The target is the catalytic domain of probable L,D-transpeptidase 3 from Mycobacterium tuberculosis.

Target sequence: VVGVASISQHTFTVSIDGVEEGPPPPLPAPHHRVHFGEDGVMPASMGRPEYPTPVGSYTVLSKERSVIMDSSSVGIPVDDPDGYRLSVDYAVRITSRGLYVHSAPWALPALGLENVSHGCISLSREDAEWYYNAVDIGDPVIVQ

Starting antibody Fv, numbered sequentially along each chain: VH: QITLKESGPTLVKPTQTLTLTCTFSGFSFNTIVLVLSWIRQPPGKALEWLASIDASDYKYYNPSLKSRLTVTKDTSKNQVVLTMTNMDPVDTATYYCARMIWSSSSYWGQGTLVTVSS VL: DIQMTQSPSSLSTSVGDRVTITCRASQDIFKYLAWYQQKPGKAPKLLIYDASSLQSGVASRFSGSGSGTDFTFTISSLQPEDVATYFCQQMDTVPFTFGQGTKLEIK

The predicted pose of the binder on its target:
Amino acid sequence: VVGVASISQHTFTVSIDGVEEGPPPPLPAPHHRVHFGEDGVMPASMGRPEYPTPVGSYTVLSKERSVIMDSSSVGIPVDDPDGYRLSVDYAVRITSRGLYVHSAPWALPALGLENVSHGCISLSREDAEWYYNAVDIGDPVIVQ
Amino acid sequence: QITLKESGPTLVKPTQTLTLTCTFSGFSFNTIVLVLSWIRQPPGKALEWLASIDASDYKYYNPSLKSRLTVTKDTSKNQVVLTMTNMDPVDTATYYCARMIWSSSSYWGQGTLVTVSS
Amino acid sequence: DIQMTQSPSSLSTSVGDRVTITCRASQDIFKYLAWYQQKPGKAPKLLIYDASSLQSGVASRFSGSGSGTDFTFTISSLQPEDVATYFCQQMDTVPFTFGQGTKLEIK
């Protein structure tokens, strides 16, 4: 299973054995989808300019049904007034420092339209669950 | 210190438009995991979520009330504004502003009672 | 919309007793449930989030458990200041719906 994140297109594309695969054709969204009707193309949101998602080739390191993410990962103490702590679902880890492909229901309006995360690859809940169940440890993830 | 305060009219006539302002302080409104939300509570009844707005100006509305609601923000004034059209006596409630983090914690204002009667 | 059903709707018990309140969701919300305390004329106060995580500054006699559709809120030893209405809220899916509340009184 190969995942490809396109920062400029705001997509995450999945192929299995060289064939693009994915959940059923795009789910209804409150915003435009970049590749409506293409199998294996999911609307995504990567890191915003202040916290870019690094271009490169990665592999799936671990999978967690739920993981705690907090603001300390971007240098903001959790107890700071601007600090935050939340659970994220269907988390597929691709770097040892904590870069993930994961469900981000708070980013739903931005998926396929803009990059708003702190570096992670954000998907809808349905798309993240599908990828989480399809992918194995060691599978490639390419960020371009 | 995080604070939120609701302001606006306490009495509205049926069919009029309600405008409520939430003034907040003690945090930067600069991440999309954080929303400012409007919630109401009719006397003696359950709380009802109305609308939310995030730092990127994305807006979320209770689908049953979406045609009547508008939420906007003015970050230079630390304010979020709720507009609700065509008020009816059943809309009599205490209206709260809250800071919410998705799937997590919240901070609430003290609320403002809005009575809808002729 | 996800319907949240609380039980019981009211409860009268003695200081020192263990109090249990339940909340059921109409569909799976994983662990994304919050418990609030509301005293008359006051805004709700968050006690518990993510089903079992205690909010900072909240007394340790309050606890929560559950996952999926069935959730439990517990006061291990009731204190006089715990007289209030308690409700759950799901934070899984918009709209973030609330339970109808449980009024807690002391005999």
């Amino acid at each position: 299973v190969v995942g490809v994140a396109s920062i400029s297109q705001h997509t995450f594309t999945v192929s299995i054995d060289g064939v693009e695969e994915g959940p059923p054709p795009p789910l209804p969204a409150p915003h435009h989808r970049v590749h409506f009707g293409e199998d294996g193309v999911m609307p995504a949101s990567m890191g915003r300019p202040e916290y870019p998602t690094p271009v490169g080739s990665y592999t799936v390191l671990s999978k967690e049904r739920s993981v705690i993410m907090d603001s300390s990962s971007v240098g903001i103490p959790v107890d700071d007034p601007d600090g935050y702590r939340l659970s994220v679902d269907y988390a597929v880890r691709i770097t040892s420092r904590g870069l993930y492909v994961h469900s981000a229901p708070w980013a739903l309006p931005a998926l396929g339209l803009e990059n708003v995360s702190h570096g992670c690859i954000s998907l809808s809940r349905e798309d993240a669950e599908w990828y989480y169940n399809a992918v194995d440890i060691g599978d490639p993830v390419i960020v371009q | 210190q995080i604070t939120l305060k609701e302001s606006g009219p306490t009495l509205v006539k049926p069919t009029q438009t309600l405008t409520l302002t939430c003034t907040f302080s003690g945090f930067s409104f600069n991440t999309i995991v954080l929303v400012l939300s409007w919630i109401r509570q009719p006397p003696g009844k359950a709380l009802e979520w109305l609308a939310s707005i995030d730092a990127s100006d994305y807006k979320y509305y209770n689908p049953s009330l979406k045609s009547r609601l508008t939420v906007t923000k003015d970050t230079s004034k630390n304010q979020v504004v709720l507009t609700m059209t065509n008020m009816d006596p059943v809309d009599t409630a205490t209206y709260y502003c809250a800071r919410m983090i998705w799937s997590s914690s919240s901070y609430w204002g003290q609320g403002t009672l809005v009575t809808v009667s002729s | 919309d996800i319907q949240m059903t609380q039980s019981p709707s009211s409860l009268s018990t003695s200081v020192g007793d263990r109090v249990t309140i339940t909340c059921r969701a109409s569909q799976d919300i994983f662990k994304y449930l919050a418990w609030y305390q509301q005293k008359p004329g006051k805004a709700p106060k968050l006690l518990i989030y993510d089903a079992s995580s205690l909010q900072s500054g909240v007394a340790s006699r309050f606890s929560g458990s559950g996952s999926g559709t069935d959730f439990t809120f517990t006061i291990s030893s009731l204190q006089p200041e715990d007289v209030a209405t308690y409700f759950c809220q799901q934070m899984d899916t918009v709209p973030f719906t609330f339970g109808q509340g449980t009024k807690l009184e002391i005999k």

Every structure and binding verdict here is a prediction drawn from a modelled interface, not a measurement.

Does mutating heavy valine 33 to leucine, heavy tyrosine 58 to valine and light lysine 31 to asparagine weaken the interaction?

Prediction: Yes, it weakens it. In the starting design, heavy Val33 rests against target Tyr84, Leu86 and Trp106, while heavy Tyr58 and light Lys31 hydrogen-bond to target Glu114 and Ser87, respectively. The candidate cannot be placed reliably, so its contacts are unknown.

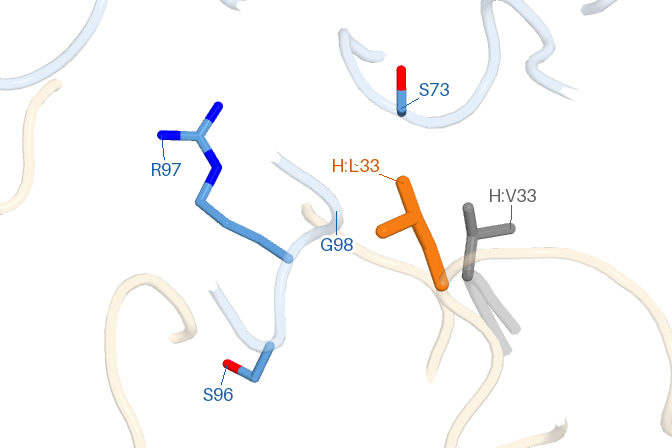
Heavy valine 33 to leucine near target Ser96 and Arg97, with the old binder laid onto the new pose (old side chain gray, new orange, target blue). These views use one predicted model apiece and draw its polar contacts as dashes; the text goes by what most predictions agree on, which may be fewer bonds.

Is the candidate with heavy isoleucine 32 to valine and heavy tyrosine 58 to histidine a stronger binder than the starting design?

Prediction: No, weaker. Heavy Ile32 originally touches target Trp106, Ala107 and Val116, and heavy Tyr58 covers target Pro109 and Ala110. Both replacements are smaller, but the pose is too uncertain to explain the loss.

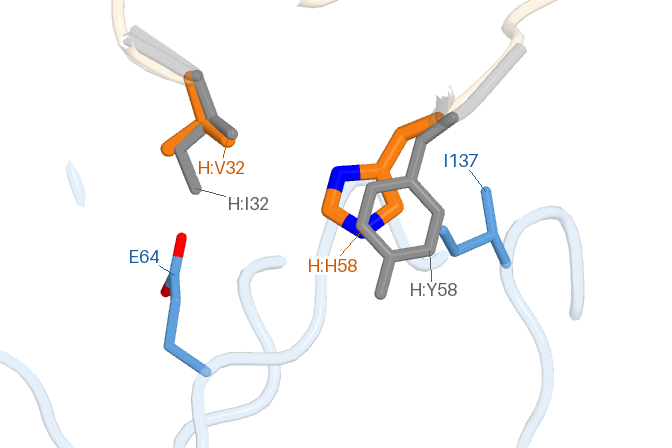
Heavy histidine 58 and valine 32 with target Glu64 and Ile137, the old binder overlaid on the new pose.

How do heavy tyrosine 58 to isoleucine, heavy tryptophan 102 to isoleucine and heavy serine 104 to tryptophan affect the bound state?

Prediction: It is destabilised. The mutations remove rings that lie against target Pro109, Pro105 and Trp106, and add bulk where heavy Ser104 bonds to the backbone of target Arg85. Any of these could hurt, and no dependable pose emerges.

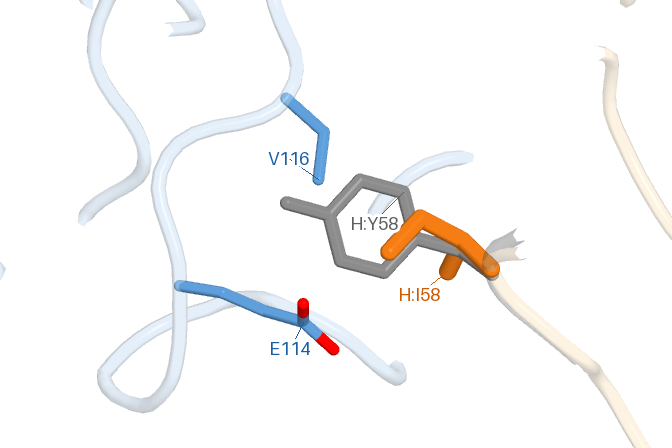
Heavy tyrosine 58 to isoleucine near target Glu114 and Val116, the old binder overlaid on the new pose.

Is mutating light phenylalanine 30 to tryptophan, light lysine 31 to arginine and light threonine 93 to lysine an improvement or a regression?

Prediction: A regression. Light Phe30 lies against target Arg65 and Ser66, and light Thr93 grazes target Arg125. A lysine near that arginine might be repelled, although the new arrangement is unresolved.

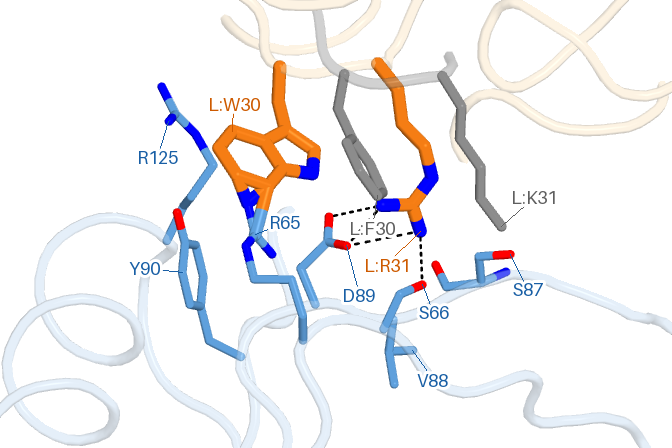
Light tryptophan 30 and arginine 31 near target Arg65, Ser66 and Ser87.

Do heavy isoleucine 32 to leucine, heavy valine 33 to aspartate and light aspartate 50 to glutamine weaken the interaction?

Prediction: Yes, they do. Heavy Val33 occupies a hydrophobic patch where a charge would probably be costly, and light Asp50 hydrogen-bonds to target Ser87. Without a trustworthy new pose, the cause stays open.

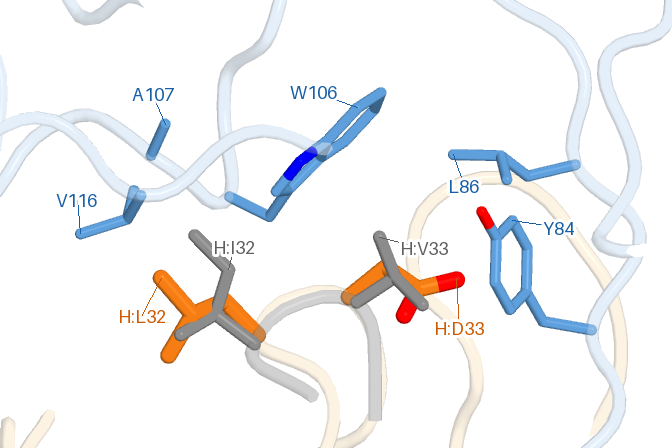
Heavy aspartate 33 and leucine 32 near target Tyr84, Leu86 and Trp106.

Do heavy asparagine 30 to serine and heavy serine 103 to asparagine make a stronger binder?

Prediction: No, an equivalent one, so the starting design stays. Heavy Asn103 bonds to the backbone of target Ser87, which serine only brushed. Heavy positions 30 and 58 lose their hydrogen bonds to target Arg48 and Glu114, perhaps cancelling that gain.

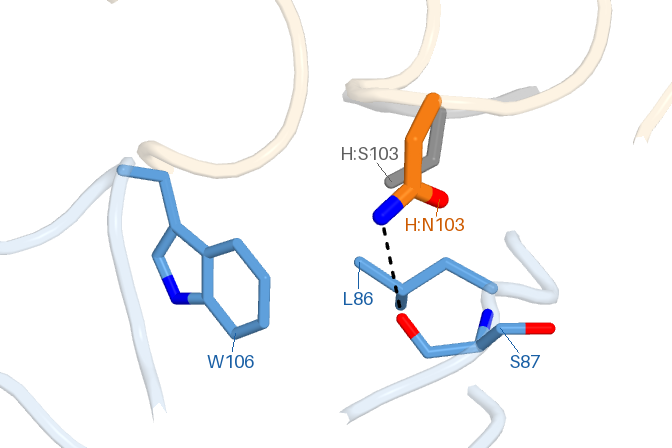
Heavy serine 103 to asparagine near target Leu86, Ser87 and Trp106.

What happens to the bound state with heavy valine 33 to tyrosine, heavy tyrosine 58 to leucine and light lysine 31 to glutamate?

Prediction: It is destabilised. Tyrosine may crowd the patch that heavy Val33 fills, leucine cannot keep the hydrogen bond to target Glu114, and glutamate reverses a charge beside target Ser87. No reliable structure is available to test these explanations.

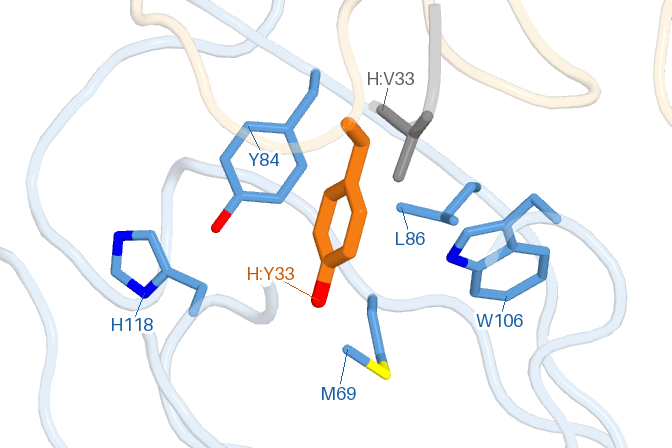
Heavy valine 33 to tyrosine near target Tyr84, Leu86 and Trp106.

In terms of binding, are heavy asparagine 30 to serine, heavy tyrosine 58 to histidine and light tyrosine 32 to histidine an improvement or a regression?

Prediction: A large improvement, and all three carry forward. Heavy His58 keeps target Pro109 and the Glu114 hydrogen bond but releases Ala110. Light His32 keeps the bond to target Asp89 while shedding tyrosine's packing. Heavy Ser30 leaves target Arg48, and bonds to target Arg85 and Ser87 also go. Compact polar rings may suit the two acidic sites, but these contacts do not explain so large a gain.

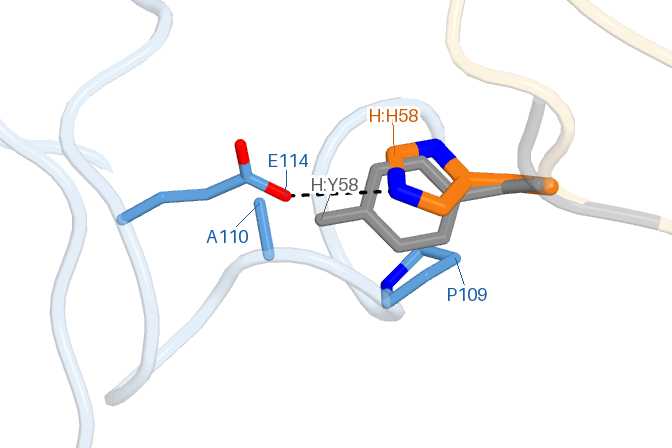
Heavy tyrosine 58 to histidine near target Pro109, Ala110 and Glu114.

Do heavy isoleucine 32 to valine, heavy serine 103 to asparagine and light serine 53 to threonine weaken the interaction?

Prediction: No, it is essentially unaffected, and none is kept. Heavy Val32 holds target Val116 but loses Trp106 and Ala107. Heavy Asn103 may compensate by bonding to the backbone of target Arg85, a residue light Thr53 only skims.

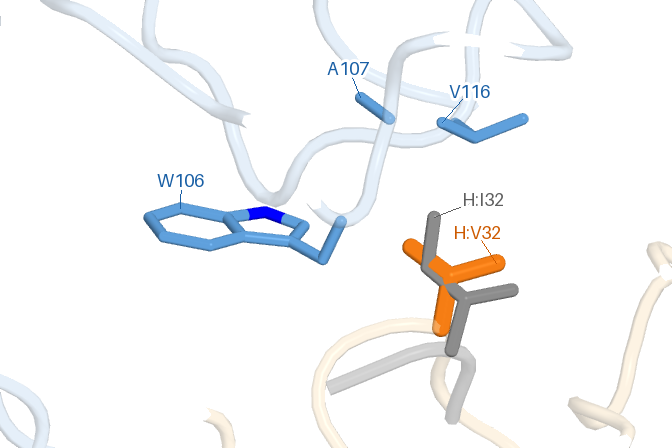
Heavy isoleucine 32 to valine near target Trp106, Ala107 and Val116.

Is the candidate with heavy histidine 58 to tyrosine, heavy serine 105 to proline and light methionine 91 to arginine stronger than the best design so far?

Prediction: No, far weaker. Of the replaced residues, only heavy His58 steadily engages the target, at Pro109 and Glu114. Proline could also distort the heavy CDR3 loop, but the candidate has no credible pose to inspect.

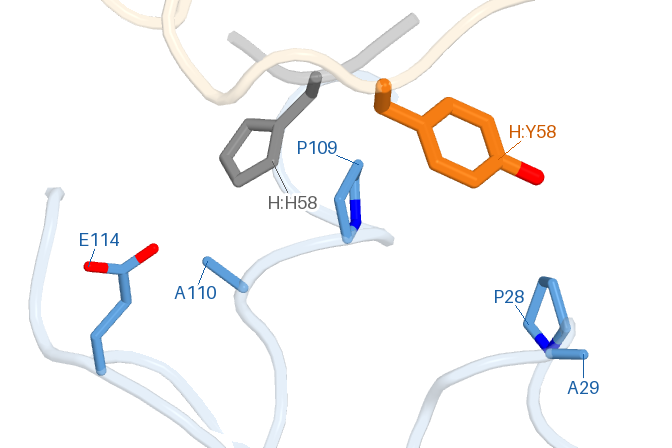
Heavy histidine 58 to tyrosine with target Pro109, Ala110 and Glu114.

How would you characterise the impact of heavy isoleucine 101 to valine, light phenylalanine 30 to arginine and light valine 94 to phenylalanine?

Prediction: The bound state is about as stable, and the mutations are dropped. Heavy position 101 shifts from target Tyr84 to Leu86, and light position 94 remains unengaged. Light Arg30 puts positive charge near target Arg65 and Arg125, possibly offset by new heavy-chain bonds to the target backbone at Gly83 and Ser87.

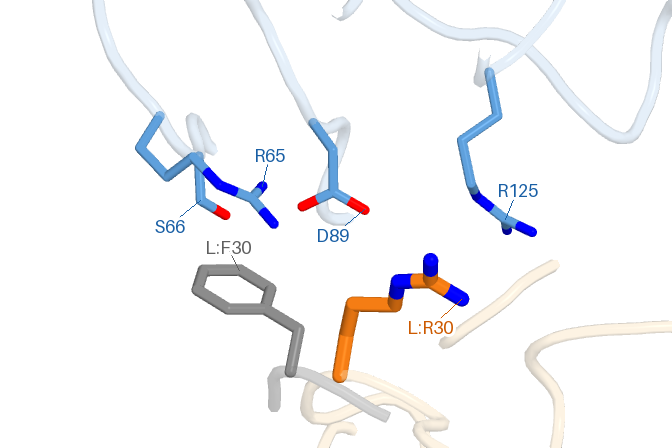
Light phenylalanine 30 to arginine near target Arg65 and Arg125.

Are heavy isoleucine 32 to valine and light methionine 91 to arginine an improvement or a regression?

Prediction: Neither; the candidate performs on par and is set aside. Heavy Val32 again keeps only target Val116, while heavy Ser103 and Ser104 gain bonds to the target backbone. Light Arg91 finds no lasting partner and seems tolerated, so it probably does not explain the earlier steep loss alone.

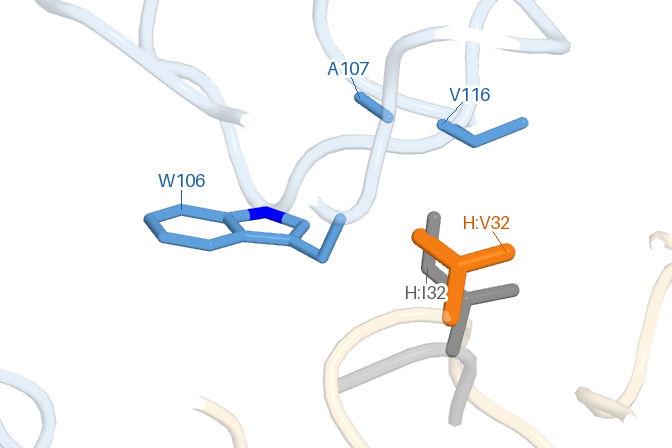
Heavy isoleucine 32 to valine beside target Trp106, Ala107 and Val116.

Do heavy isoleucine 32 to valine, heavy serine 56 to arginine and light lysine 31 to arginine weaken the interaction?

Prediction: No, it tightens, making this the best design so far. Where serine had no steady partner, heavy Arg56 forms a salt bridge with target Glu114 and joins heavy Val32 against target Val116. Light Arg31 loses lysine's bond to target Ser66. The reach and charge of heavy Arg56 are the likeliest cause, though it is not tested alone.

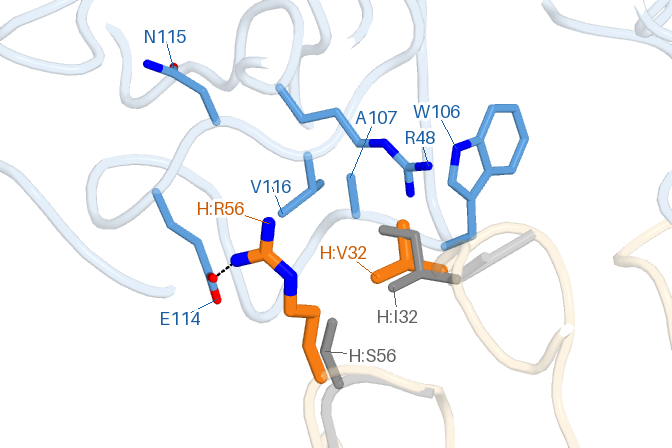
Heavy valine 32 and arginine 56 near target Trp106, Glu114 and Val116.

Do heavy phenylalanine 29 to leucine, heavy serine 103 to asparagine and heavy serine 105 to threonine make a stronger binder?

Prediction: No, weaker. Heavy Asn103 gains a bond to the backbone of target Arg85, but heavy Ser28 loses one to target Asp82, and packing on target Val116 and Ala110 thins. Heavy positions 29 and 105 never firmly meet the target, so they may act through loop shape.

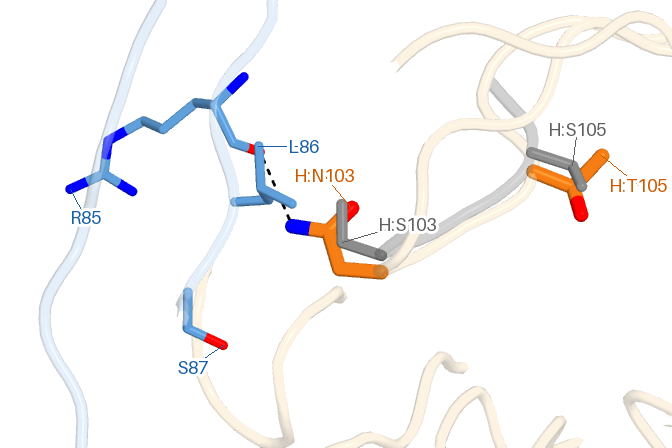
Heavy asparagine 103 and threonine 105 with target Arg85, Leu86 and Ser87.

How do heavy serine 28 to arginine, heavy valine 32 to methionine and heavy isoleucine 101 to valine affect the bound state?

Prediction: It is destabilised. Heavy Arg28 trades serine's side-chain hydrogen bond for a salt bridge with target Asp82, and heavy position 101 stays peripheral. Heavy Met32 still touches target Val116, but heavy Arg56 no longer does, suggesting that the longer methionine competes for space.

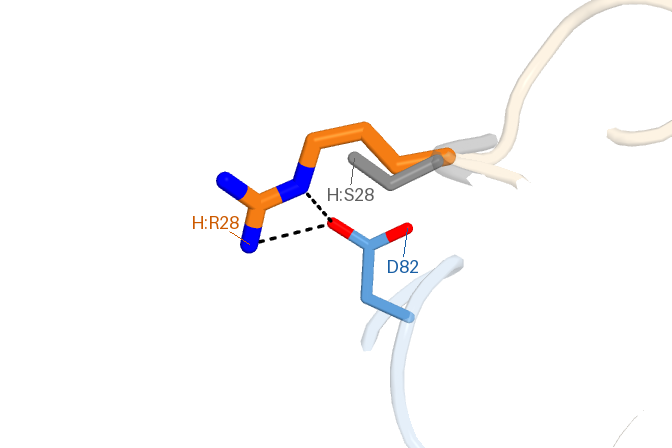
Heavy serine 28 to arginine beside target Asp82.

Are heavy serine 103 to asparagine and light phenylalanine 96 to tryptophan an improvement or a regression?

Prediction: An improvement, and both are kept. Heavy Asn103 replaces glancing contacts with a bond to the backbone of target Ser87. Heavy Ser104 engages target Arg85 and Leu86, and light Asp50 bonds to target Ser87. Earlier candidates with heavy Asn103 brought no gain, so light Trp96 may help indirectly despite having no steady target contact.

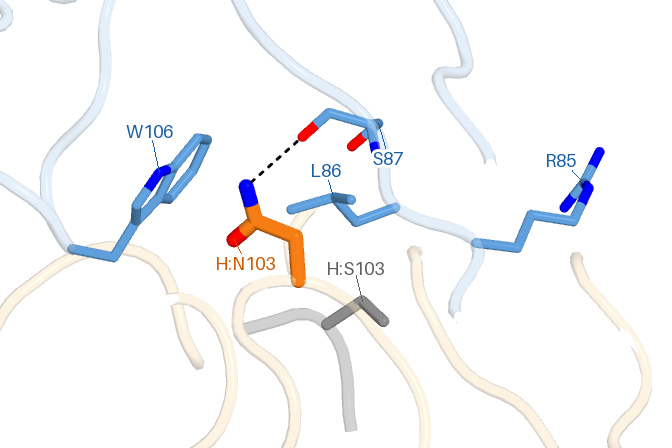
Heavy serine 103 to asparagine near target Arg85, Leu86 and Ser87.

Do heavy valine 32 to isoleucine, heavy arginine 56 to serine and light phenylalanine 30 to arginine weaken the interaction?

Prediction: Yes, they weaken it. Heavy Ile32 regains target Trp106 and Ala107, but the salt bridge to target Glu114 disappears, and light Arg30 again approaches target Arg65 and Arg125. Because light Arg30 was tolerated before, the lost bridge is the likelier cause.

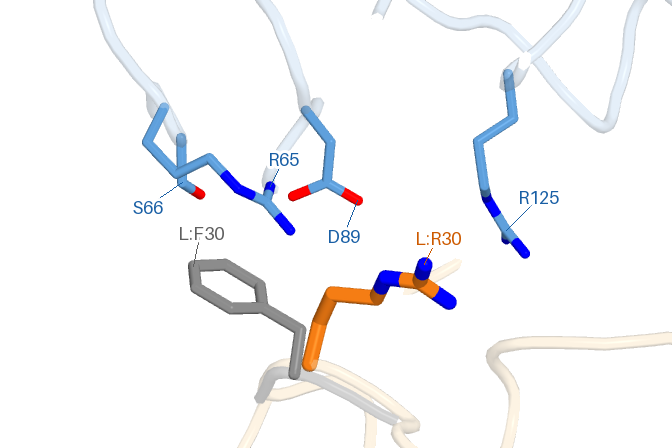
Light phenylalanine 30 to arginine near target Arg65, Ser66 and Arg125.

Is the candidate with heavy asparagine 103 to isoleucine and light aspartate 92 to glutamine stronger than the best design so far?

Prediction: No, weaker. Heavy Ile103 leans on target Leu86 and Ser87, but its side chain cannot hydrogen-bond. Light Gln92 keeps its backbone bond to target Arg125 and loses the salt bridge. Added packing apparently fails to replace these polar contacts.

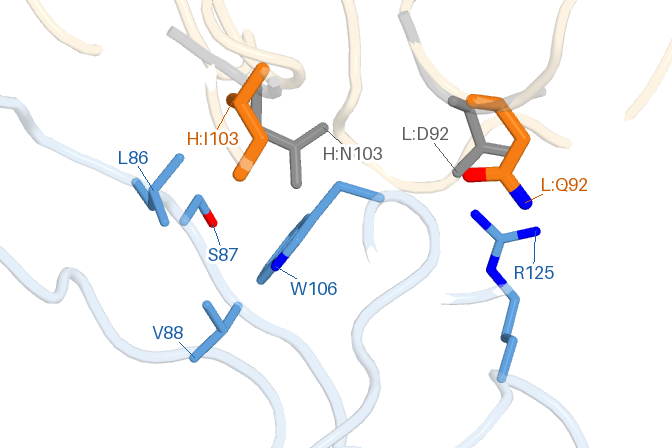
Heavy isoleucine 103 and light glutamine 92 with target Leu86, Ser87 and Arg125.

What happens to the bound state with heavy serine 30 to glutamate, heavy aspartate 54 to isoleucine and light tyrosine 49 to alanine?

Prediction: It is greatly destabilised. Heavy Glu30 keeps the backbone bond to target Arg48 that serine has by now regained, and light Ala49 loses a faint contact with target Arg85. Where aspartate grazed target Trp106, heavy Ile54 presses on target Ala107 and Pro109. It may displace its neighbours, since heavy Arg56 loses target Glu114 and Val116, and heavy His58 loses target Pro109.

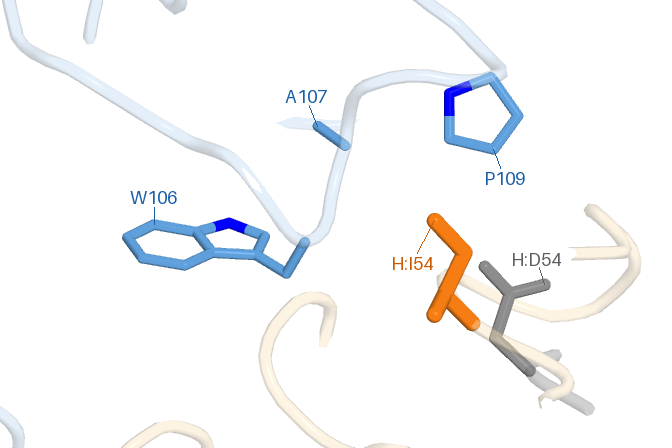
Heavy aspartate 54 to isoleucine near target Trp106, Ala107 and Pro109.

Which design comes out best overall?

It carries heavy Ser30, Val32, Arg56, His58 and Asn103 with light Arg31, His32 and Trp96. It is predicted to bind far better than the start, with moderate confidence in its interface.

Final sequence: VH: QITLKESGPTLVKPTQTLTLTCTFSGFSFSTVVLVLSWIRQPPGKALEWLASIDARDHKYYNPSLKSRLTVTKDTSKNQVVLTMTNMDPVDTATYYCARMIWNSSSYWGQGTLVTVSS VL: DIQMTQSPSSLSTSVGDRVTITCRASQDIFRHLAWYQQKPGKAPKLLIYDASSLQSGVASRFSGSGSGTDFTFTISSLQPEDVATYFCQQMDTVPWTFGQGTKLEIK

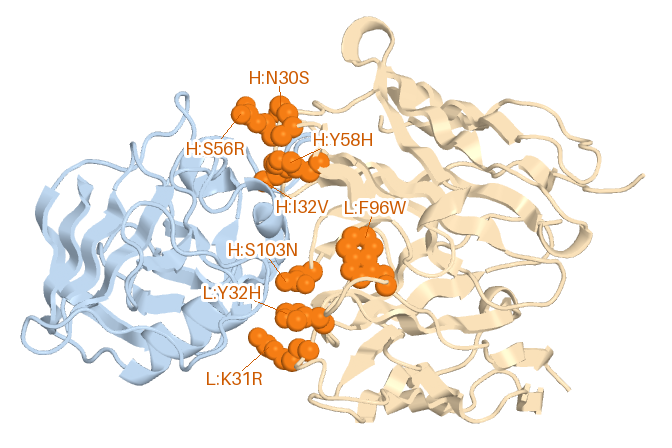
The final complex, with the target pale blue, the binder pale orange and the mutated side chains as orange spheres.

What does this target want from a binder?

The predictions favor complementary partners for its charged residues: heavy Arg56 and His58 at target Glu114, light His32 at target Asp89, heavy Ser28 at target Asp82, and light Asp92 at target Arg125. Along target Arg85 to Ser87, they favor small hydrogen-bonding side chains such as heavy Asn103, heavy Ser104 and light Asp50. The modelled hydrophobic contacts come from compact heavy Val32 and Val33 around target Val116, Leu86 and Trp106, and from aromatic heavy Trp102 and Tyr60 at target Pro105 and Pro109.

Candidates are predicted to fare worse when they put charge or bulk at heavy 33, an aliphatic residue at heavy 54 or 58, or remove either salt bridge. Because the mutations always come in groups, each of these preferences remains an inference.